# Mutating a minibinder against a DUF7674 protein

The target was a DUF7674 domain-containing protein from Alphaproteobacteria, and the sequence used may represent just one of its domains.

Target sequence: MLARDDMFTPLLEADPTFLPRWREFLSEWSDEPDDLPLYVALGELAHHIIEMQRAGNTAALQKVFDVVERWHIEGDRYVSEAATIGLLEGIQNILVSGKSSEGVLGSDFEPYFGPETRRWWDKLYRFWDGDTSALQFDT

Its largely helical site included an acidic stretch (Glu28, Asp31, Glu32, Asp35) around Trp29, followed by Pro37 and Tyr39. Further along the chain came Glu81, Ile85, Glu89 and Asn93, then the hydrophobic Trp120, Phe127, Trp128, Leu135 and Phe137.

The starting design was a 67-residue minibinder with three helices.

Starting sequence: MSHMERLFSEIEEDFEILREAGKSPSEIAKYLVGVAEDYLEENNLPLPPAYLESSKSYIKVLIKKNQ

Folding the sequences together gives this model.
Amino acid sequence: MLARDDMFTPLLEADPTFLPRWREFLSEWSDEPDDLPLYVALGELAHHIIEMQRAGNTAALQKVFDVVERWHIEGDRYVSEAATIGLLEGIQNILVSGKSSEGVLGSDFEPYFGPETRRWWDKLYRFWDGDTSALQFDT
Amino acid sequence: MSHMERLFSEIEEDFEILREAGKSPSEIAKYLVGVAEDYLEENNLPLPPAYLESSKSYIKVLIKKNQ
């Protein structure tokens, strides 16, 4: 079970190019090391992923989304929910806002999704379309 | 439109009111976390722990940007 404190370890191993953003995040929040706002870091990752797509870095994207799939499957409740609400929703929000209108579409990321990532990605769009039950965890 | 857009807008409005009233960062954070908790409960939002954690991160950013 991947826990909150271990969430970003496999991500940084899979894509070392995120490390500069991660170090800046840690420096910015160095006064709160026991209560880091990890959703801020997930927003930085969402922007980084969009930049990697713009740059055509398909190999790094596959490795990153393999980690996102692992977050959904092996993560504890915090990690699995953060993968959806922090990262996937973060990507969708950036794309909708038009800040990434330079040729990046949500469909561009679908080839990299594992089954759980695809399931939650689709649930997010249904939720935003008005199906408020779409984001319930399966019991 | 979306519940989270409405919640974050409410958080921003209340943040400005509390800041102008001279409340400390600690007082502001406690109040705004409570606003988020109440909103999520009243509106039956899915994944309340995740949306609360997202809101807490946003509150920290607001406070940090204003010292």

All structures and binding effects described here were predicted by computation, and none was measured. At each step, a script mutated the best design so far, called the incumbent. Mutated residues always belong to the binder, and the partners they contact belong to the target.

## Step 1: Pro46Phe + Pro49Leu + Tyr51Glu

The binder's loop residue Pro46 rested against Phe127 and Leu135. In helix 3, Pro49 grazed Glu81, while Tyr51 lay on Ile85 and hydrogen-bonded to Glu89. The variant's predicted association with the target was disfavored relative to the incumbent. Phe46 exchanged Leu135 for Trp120 and Leu124, and Leu49 met Arg77. Glu51 replaced a hydrogen bond with a negative charge near Glu89, a likely source of repulsion.

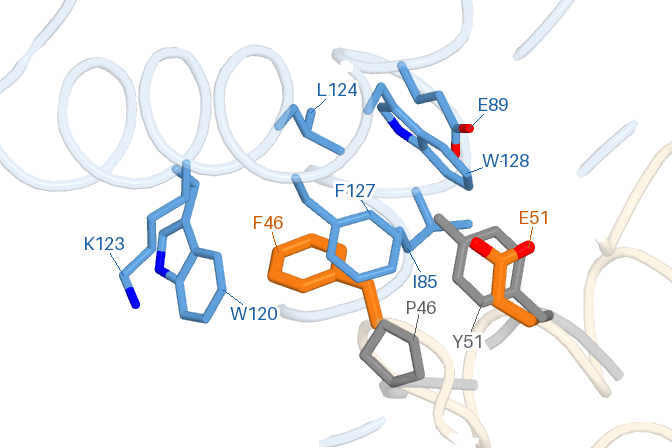
Pro46Phe and Tyr51Glu near Ile85, Glu89 and Phe127, with old side chains gray, new ones orange and target residues blue. Only one of the repeated predictions is pictured each time, with dashes for its possible hydrogen bonds; the text follows the consensus of the predictions, so the two can differ.

## Step 2: Pro46Gly + Ala50Leu

Pro46 touched Phe127 and Leu135, and Ala50 of helix 3 sat against Glu81 and Ile85. The computed call was that binding went sharply down. Gly46 made no lasting contact. Leu50 reached Phe127 and Leu135, but the binder's Leu47 lost Ile85. A looser loop or crowding by the larger leucine could have been responsible.

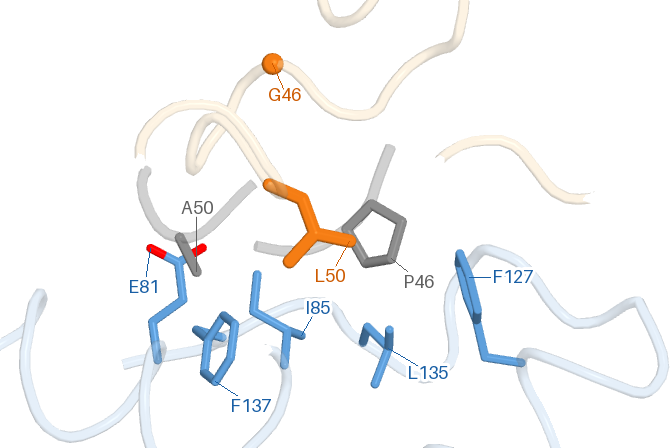
Ala50Leu and Pro46Gly near Glu81, Ile85, Phe127 and Leu135, with the old binder superposed on the new pose.

## Step 3: Met4Ser + Glu5Met + Ser54Ile

Met4 and Glu5, in helix 1, had no persistent partners, and Ser54 in helix 3 touched Tyr39. Computationally, the variant bound favorably compared with the incumbent, and it took over that role.

Ser4 hydrogen-bonded to Glu89 and Asn93, also engaging Glu89 through its backbone, and the binder's Ser2 gained bonds to the same residues. Met5 lay against Asn93, and Ile54 offered Tyr39 a more hydrophobic surface. Small hydroxyl side chains plausibly let the start of helix 1 approach this polar patch, although no mutation could be credited alone.

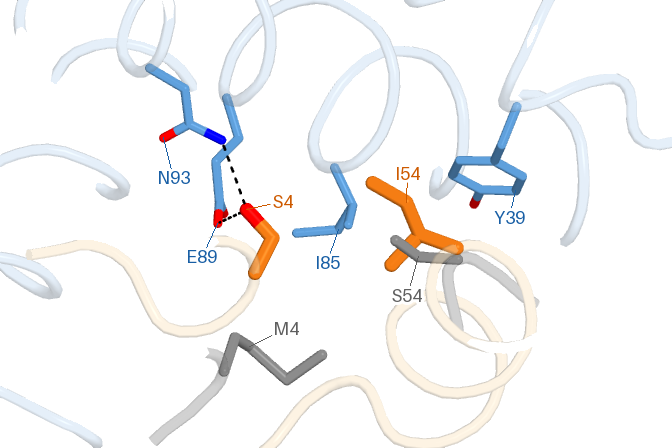
Ser54Ile and Met4Ser with the target's Tyr39, Ile85, Glu89 and Asn93.

## Step 4: Ser2Trp + Ile54Tyr

Ser2, just ahead of helix 1, now bonded to Glu89 and Asn93 and touched Trp128, while Ile54 contacted Tyr39. Put simply, these mutations were predicted to make the binder stick less tightly. Trp2 lay against Asn93, Tyr125 and Trp128 without serine's hydrogen bonds, and the binder's Ser4 lost part of its bonding too. Tyr54 found no new partner. The added bulk apparently did not repay the lost polar contacts.

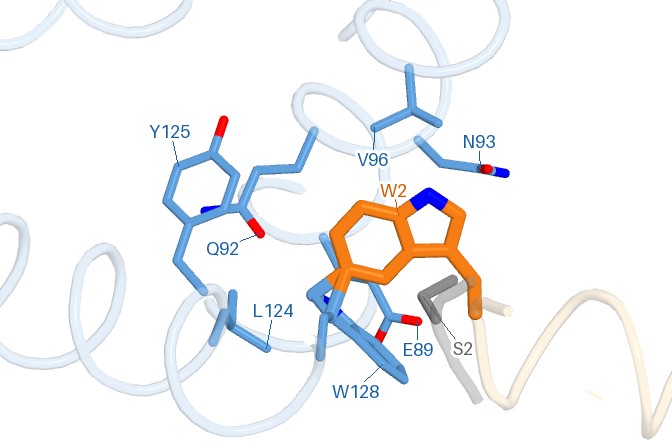
Ser2Trp among the target's Glu89, Asn93, Tyr125 and Trp128.

## Step 5: Pro46Gln + Tyr51Arg

Pro46 leaned on Phe127 and Leu135, and Tyr51 spanned Ile85, Glu89 and Phe127. For this variant, predicted affinity fell far below the incumbent's. No reliable binding arrangement emerged, so new contacts could not be assigned. Arginine might have paired with Glu89, but both mutations removed rings from a largely hydrophobic surface, which may have mattered more.

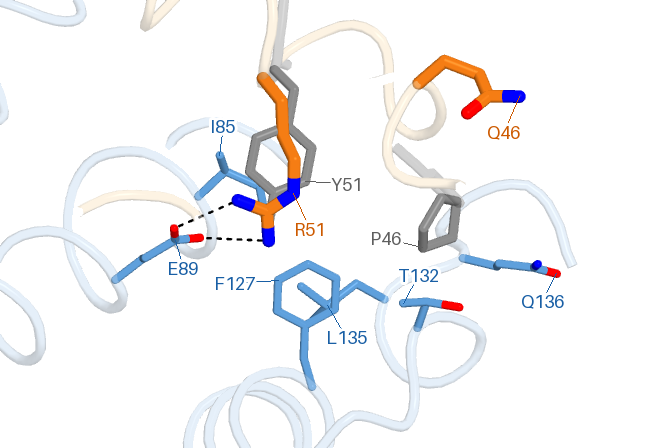
Tyr51Arg and Pro46Gln near Ile85, Glu89, Phe127 and Leu135.

## Step 6: Leu47Phe + Val61Tyr

Leu47, in the loop before helix 3, nestled among Glu81, Ile85, Leu135 and Phe137, while Val61 in that helix touched Trp29. The variant's modelled association was favored, making it the new incumbent.

Phe47 reached Trp120, though Phe137 dropped out of contact in this model. Tyr61 only brushed Trp29 and Val40, and the binder's Ser57 settled against Pro37 and Tyr39. Fuller occupation of a hydrophobic pocket by phenylalanine was a plausible explanation, but the mutations were not tested separately.

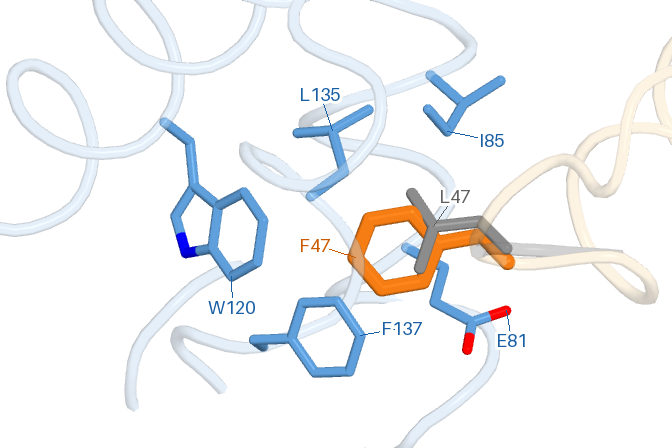
Leu47Phe amid the target's Glu81, Ile85, Trp120, Leu135 and Phe137.

## Step 7: Met1Gln + Phe47Met + Glu53Met + Lys60Asp

Met1 skimmed Trp128, and Phe47 occupied the pocket by Trp120. In helix 3, Glu53 touched Tyr39 and Tyr78, and Lys60 formed salt bridges with Glu32 and Asp35. The prediction was that binding went steeply down, and the complex could not be modelled with confidence. Losing the aromatic ring and bringing a negative charge to the acidic stretch were both reasonable suspects.

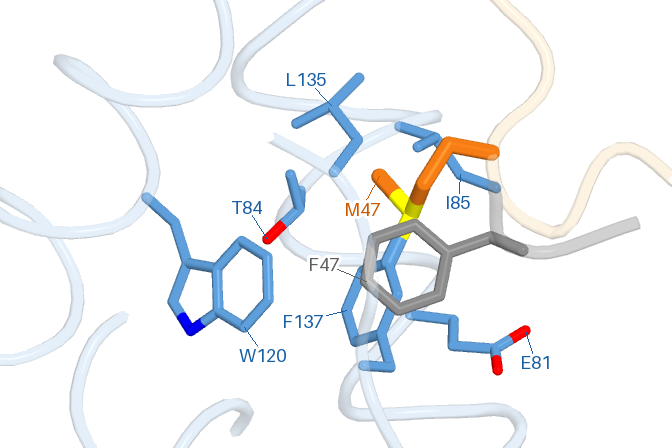
Phe47Met beside the target's Ile85, Trp120, Leu135 and Phe137.

## Step 8: Glu10Leu + Ile17Glu + Leu40Val + Pro48Ala

Glu10 and Ile17 lay in helix 1, Leu40 in helix 2 and Pro48 at the start of helix 3, all without consistent target contact. Computationally, the variant bound favorably and became the incumbent. The new residues made no consistent contact either, so the interface did not explain the gain. An effect on the binder's own fold was possible.

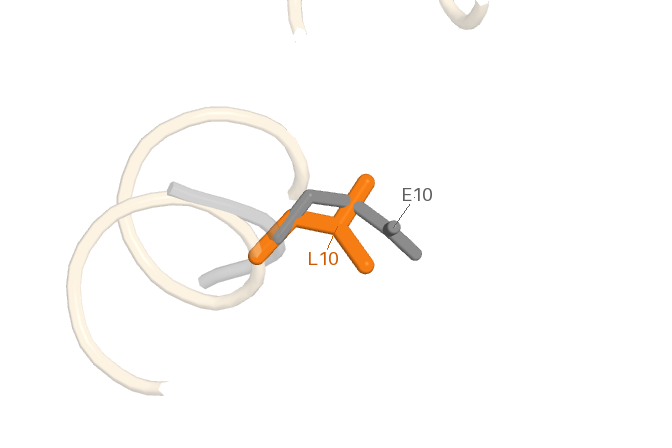
Glu10Leu, with no target residue close enough to be drawn.

## Step 9: Ser2Asn + Lys60Glu

Ser2 bonded to Glu89 and Asn93. Lys60 lay on Trp29, paired with Glu32 and Asp35, and hydrogen-bonded to the Asp35 backbone. In short, the binder was expected to stick much less tightly. Asn2 kept the bond to Asn93 but not to Glu89. Glu60 still touched Trp29, but the salt bridges were gone and its charge sat near Asp35. Repulsion there may also explain why the binder's Ser57 left Pro37 and Tyr39.

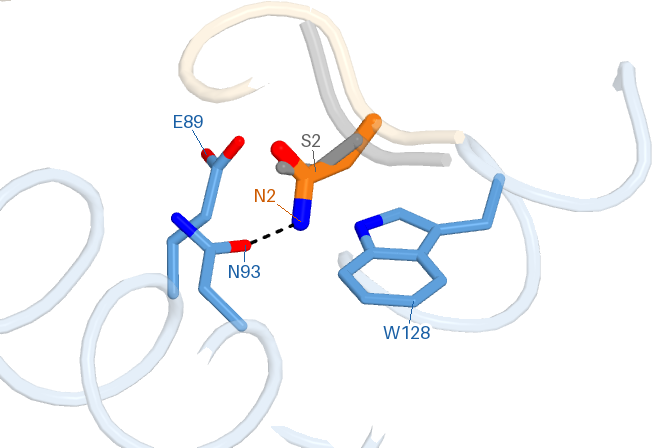
Ser2Asn with the target's Glu89, Asn93 and Trp128.

## Step 10: Ser2Arg + Phe47Tyr + Ile54Val + Lys64Gln

Ser2 engaged Glu89 and Asn93, Phe47 filled its pocket (now including Phe137), and Ile54 touched Tyr39. Lys64, late in helix 3, contacted Glu28 and Trp29 and formed a salt bridge with Asp31. Predicted affinity fell greatly relative to the incumbent.

Arg2 hydrogen-bonded to Gln92 instead, Tyr47 added a bond to the Leu135 backbone, and Val54 stayed on Tyr39. Neutral Gln64 lost the salt bridge. The new hydrogen bonds apparently could not replace the polar contacts surrendered.

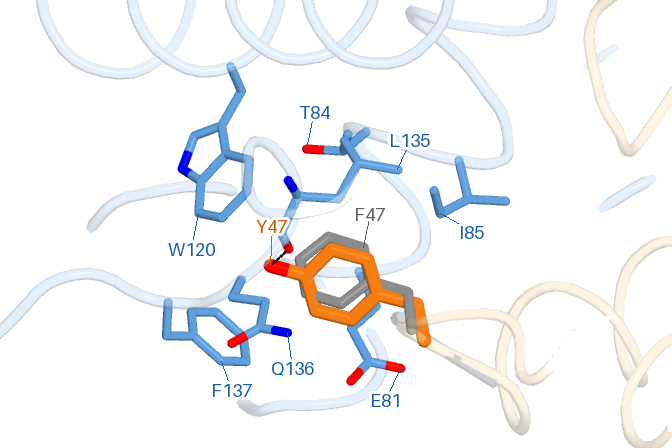
Phe47Tyr among the target's Ile85, Trp120, Leu135 and Phe137.

## Step 11: Leu45Val + Tyr51Phe + Ser57Gly + Tyr61Leu

Leu45, in the loop, lightly touched Phe127, and Tyr51 bonded to Glu89. Ser57 met Pro37 and Tyr39, and Tyr61 brushed Trp29 and Val40. The variant's computed association was strongly disfavored, with no dependable placement on the target. Phenylalanine lacks the hydroxyl suited to Glu89, and glycine tends to destabilize helices, so either might have contributed.

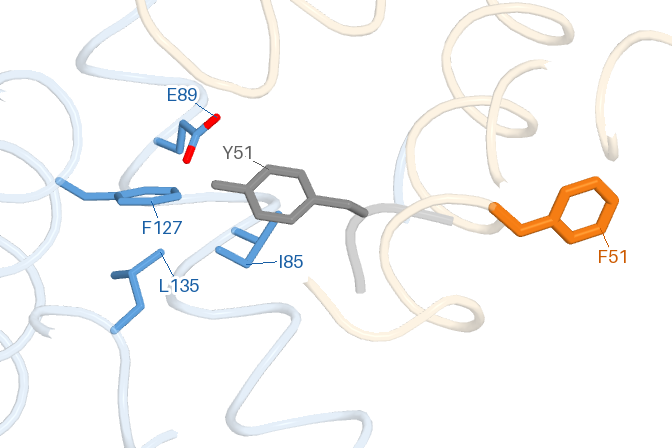
Tyr51Phe near Ile85, Glu89 and Phe127, with the variant superposed on the earlier design's pose.

## Step 12: Ser2Ala + Pro46Met + Pro49Tyr

Ser2 bonded to Glu89 and Asn93, Pro46 rested on Phe127 and Leu135, and Pro49 grazed Glu81. The computed call was that binding went far down. The binder shifted position, leaving Ala2 without a partner, Met46 against Glu81 and Tyr49 just skimming that residue. The binder's Ser4 also lost its hydrogen bonds. Removing a hydroxyl and the rigid prolines may have loosened the features that set its orientation.

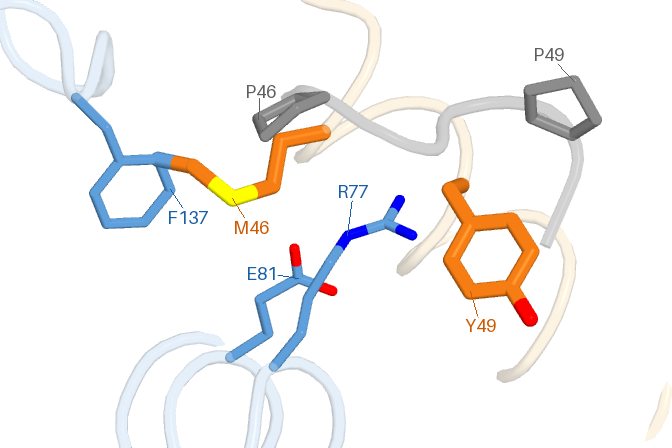
Pro46Met and Pro49Tyr near Arg77, Glu81 and Phe137, with the old binder superposed on the new pose.

## Step 13: Ser2Leu + Ile54Leu + Lys60Leu

Ser2 engaged Glu89 and Asn93, Ile54 touched Tyr39, and Lys60 paired with Glu32 and Asp35. Computationally, the variant bound very unfavorably compared with the incumbent. Leu2 lay against Gln92, Asn93 and Trp128, Leu54 against Tyr39, and Leu60 against Trp29. Packing therefore survived, but the hydrogen bonds and salt bridges at positions 2 and 60 did not, which was the likely cost.

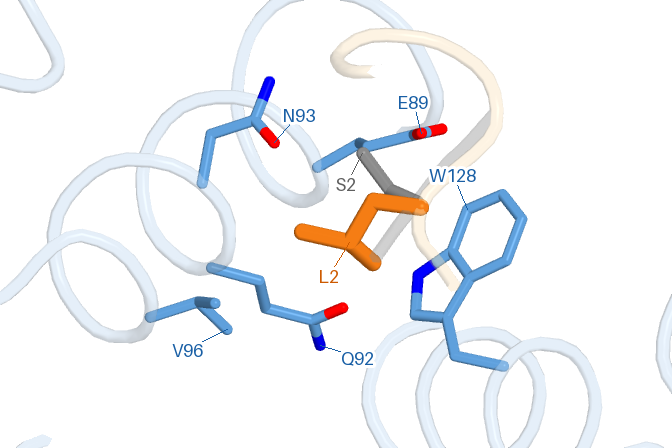
Ser2Leu near the target's Glu89, Gln92, Asn93 and Trp128.

## Step 14: Ile54Met + Ser57Tyr

Ile54 and Ser57, a helical turn apart, both touched Tyr39, and Ser57 also met Pro37. Put simply, the binder was predicted to hold on far less tightly. Met54 retained Tyr39, and Tyr57 added hydrogen bonds to the target's Arg4 and Asp35, while the binder's Lys60 lost its bond to the Asp35 backbone. Crowding was conceivable, but these contacts did not account well for so large a loss.

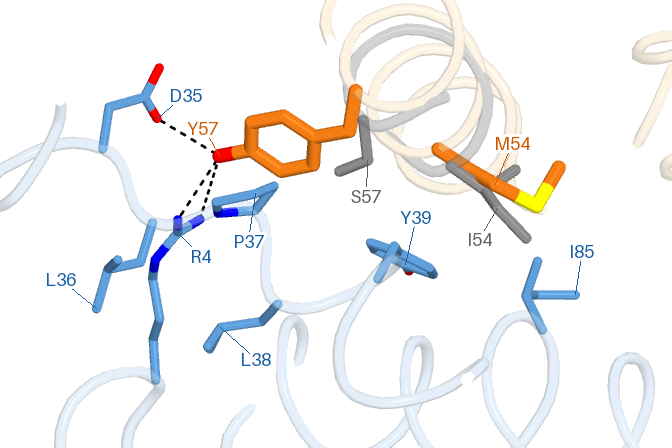
Ser57Tyr and Ile54Met with the target's Arg4, Asp35, Pro37 and Tyr39.

## Step 15: Tyr51Trp + Lys64Arg

Tyr51 lay on Ile85 and Phe127 and bonded to Glu89, while Lys64 contacted Glu28, Trp29 and Asp31. For this variant, predicted affinity dropped markedly. Arg64 kept the salt bridge to Asp31 and added another to Glu32. Trp51, however, lost both Phe127 and the Glu89 hydrogen bond, and the binder's Ser4 lost its backbone bond to Glu89. Position 51 was thus the likelier cause.

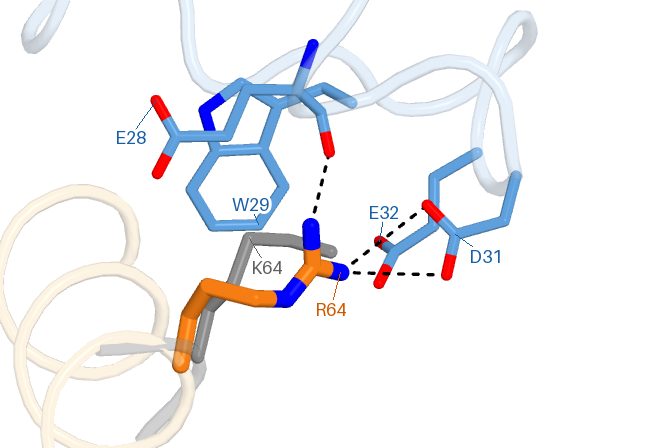
Lys64Arg beside the target's Glu28, Trp29, Asp31 and Glu32.

## Step 16: Ser2Phe + His3Asp + Phe47Ile + Lys64Tyr

Ser2 bonded to Glu89 and Asn93, His3 in helix 1 touched Phe127, Phe47 filled its pocket, and Lys64 paired with Asp31. The variant's predicted association was heavily disfavored, and no trustworthy model of the complex resulted. Interactions across the site had probably been weakened at once, so no mutation could be singled out.

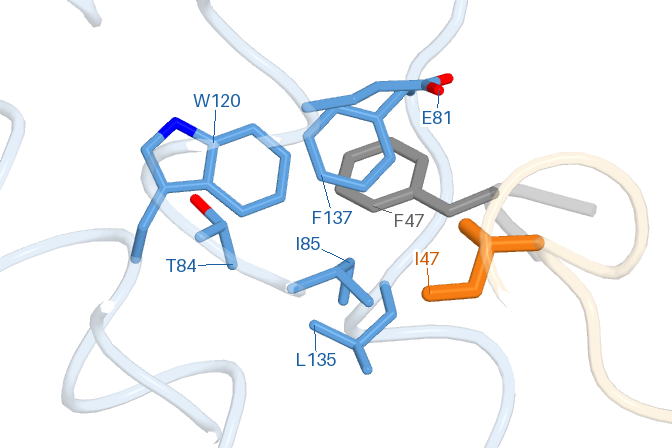
Phe47Ile near the target's Ile85, Trp120, Leu135 and Phe137.

## Step 17: Ser4Glu + Met5Leu + Asn44Ser + Ile54Ser

Ser4 bonded to Glu89 and Asn93, Met5 touched Asn93 and Val96, and Ile54 met Tyr39. Asn44, in the loop, had no regular partner. The modelled call was that binding went down. Glu4 kept a bond to Asn93 but brought a like charge near Glu89. Leu5 missed Val96, Ser54 offered Tyr39 less surface, and Ser44 remained unengaged. Repulsion and thinner packing were both plausible causes.

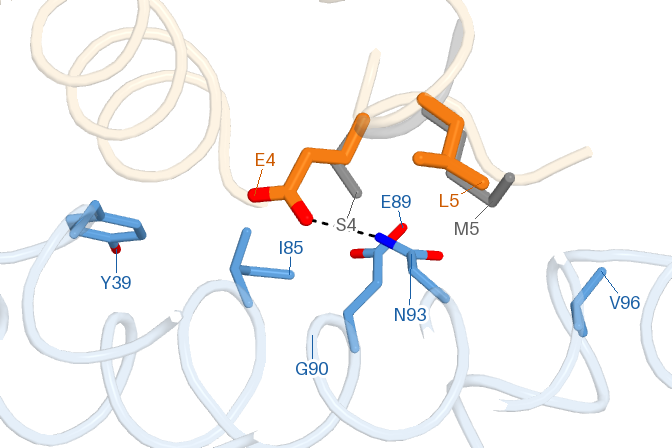
Ser4Glu and Met5Leu with the target's Glu89, Asn93 and Val96.

## Step 18: Pro49Val + Glu53Arg + Ser57Asn + Lys64Gly

Along helix 3, Pro49 grazed Glu81, Glu53 touched Tyr39 and Tyr78, Ser57 met Pro37 and Tyr39, and Lys64 paired with Asp31. Computationally, the variant bound far less favorably than the incumbent, and its position on the target was uncertain. Glycine could not preserve the salt bridge, and the larger residues at 53 and 57 may have fitted poorly beside Tyr39.

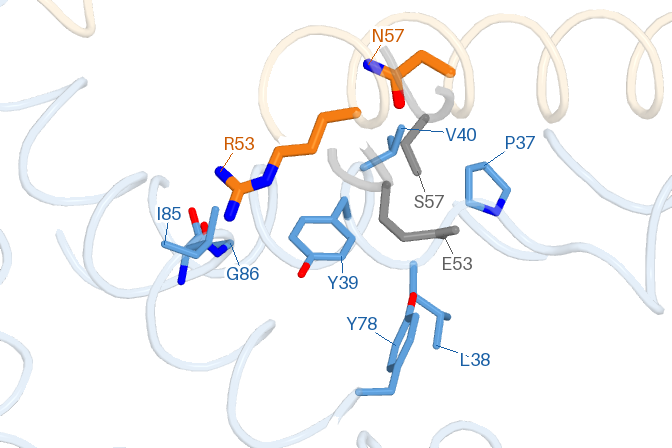
Glu53Arg and Ser57Asn near Pro37, Tyr39 and Tyr78, with the variant superposed on the earlier design's pose.

## The final design

The best design overall was the incumbent from step 8, which carried the mutations of steps 3, 6 and 8. It was predicted to bind far better than the starting design, and its interface was modelled with confidence.

Final sequence: MSHSMRLFSLIEEDFEELREAGKSPSEIAKYLVGVAEDYVEENNLPFAPAYLEISKSYIKYLIKKNQ

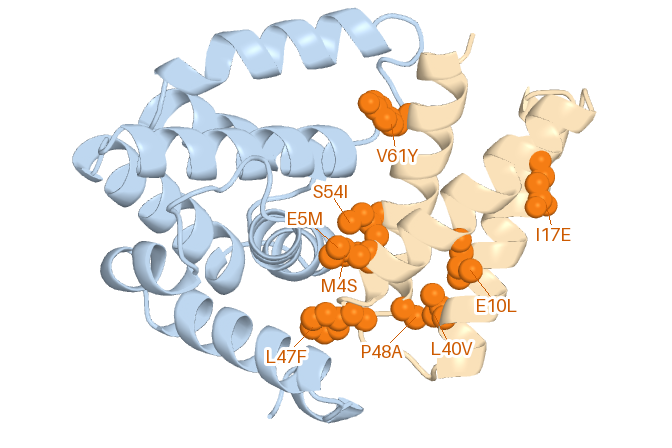
The final complex, with the target pale blue, the binder pale orange and side chains that differ from the start as orange spheres.

## What this target wants from a binder

Because mutations always came in groups, preferences at individual positions remained inferences. At the binder's N-terminus, the predictions favored serines at 2 and 4, hydrogen-bonding to the target's Glu89 and Asn93, with Met5 reaching Val96. In the center, they favored Pro46 against Phe127 and Leu135, Phe47 in the pocket by Trp120, and a small Ala50. They also favored Tyr51, whose ring covered Ile85 and Phe127 while it bonded to Glu89. Further along helix 3, the preferred design set a hydrophobic Ile54 and a small Ser57 against the target's Tyr39, and positively charged Lys60 and Lys64 against the acidic stretch.

The predictions disfavored variants that placed acidic residues at 4, 51 or 60, removed the positive charge at 60 or 64, or enlarged Ser57. Every variant that replaced Ser2, Pro46, Phe47 or Tyr51 was also computed to bind worse, even when it gained new contacts.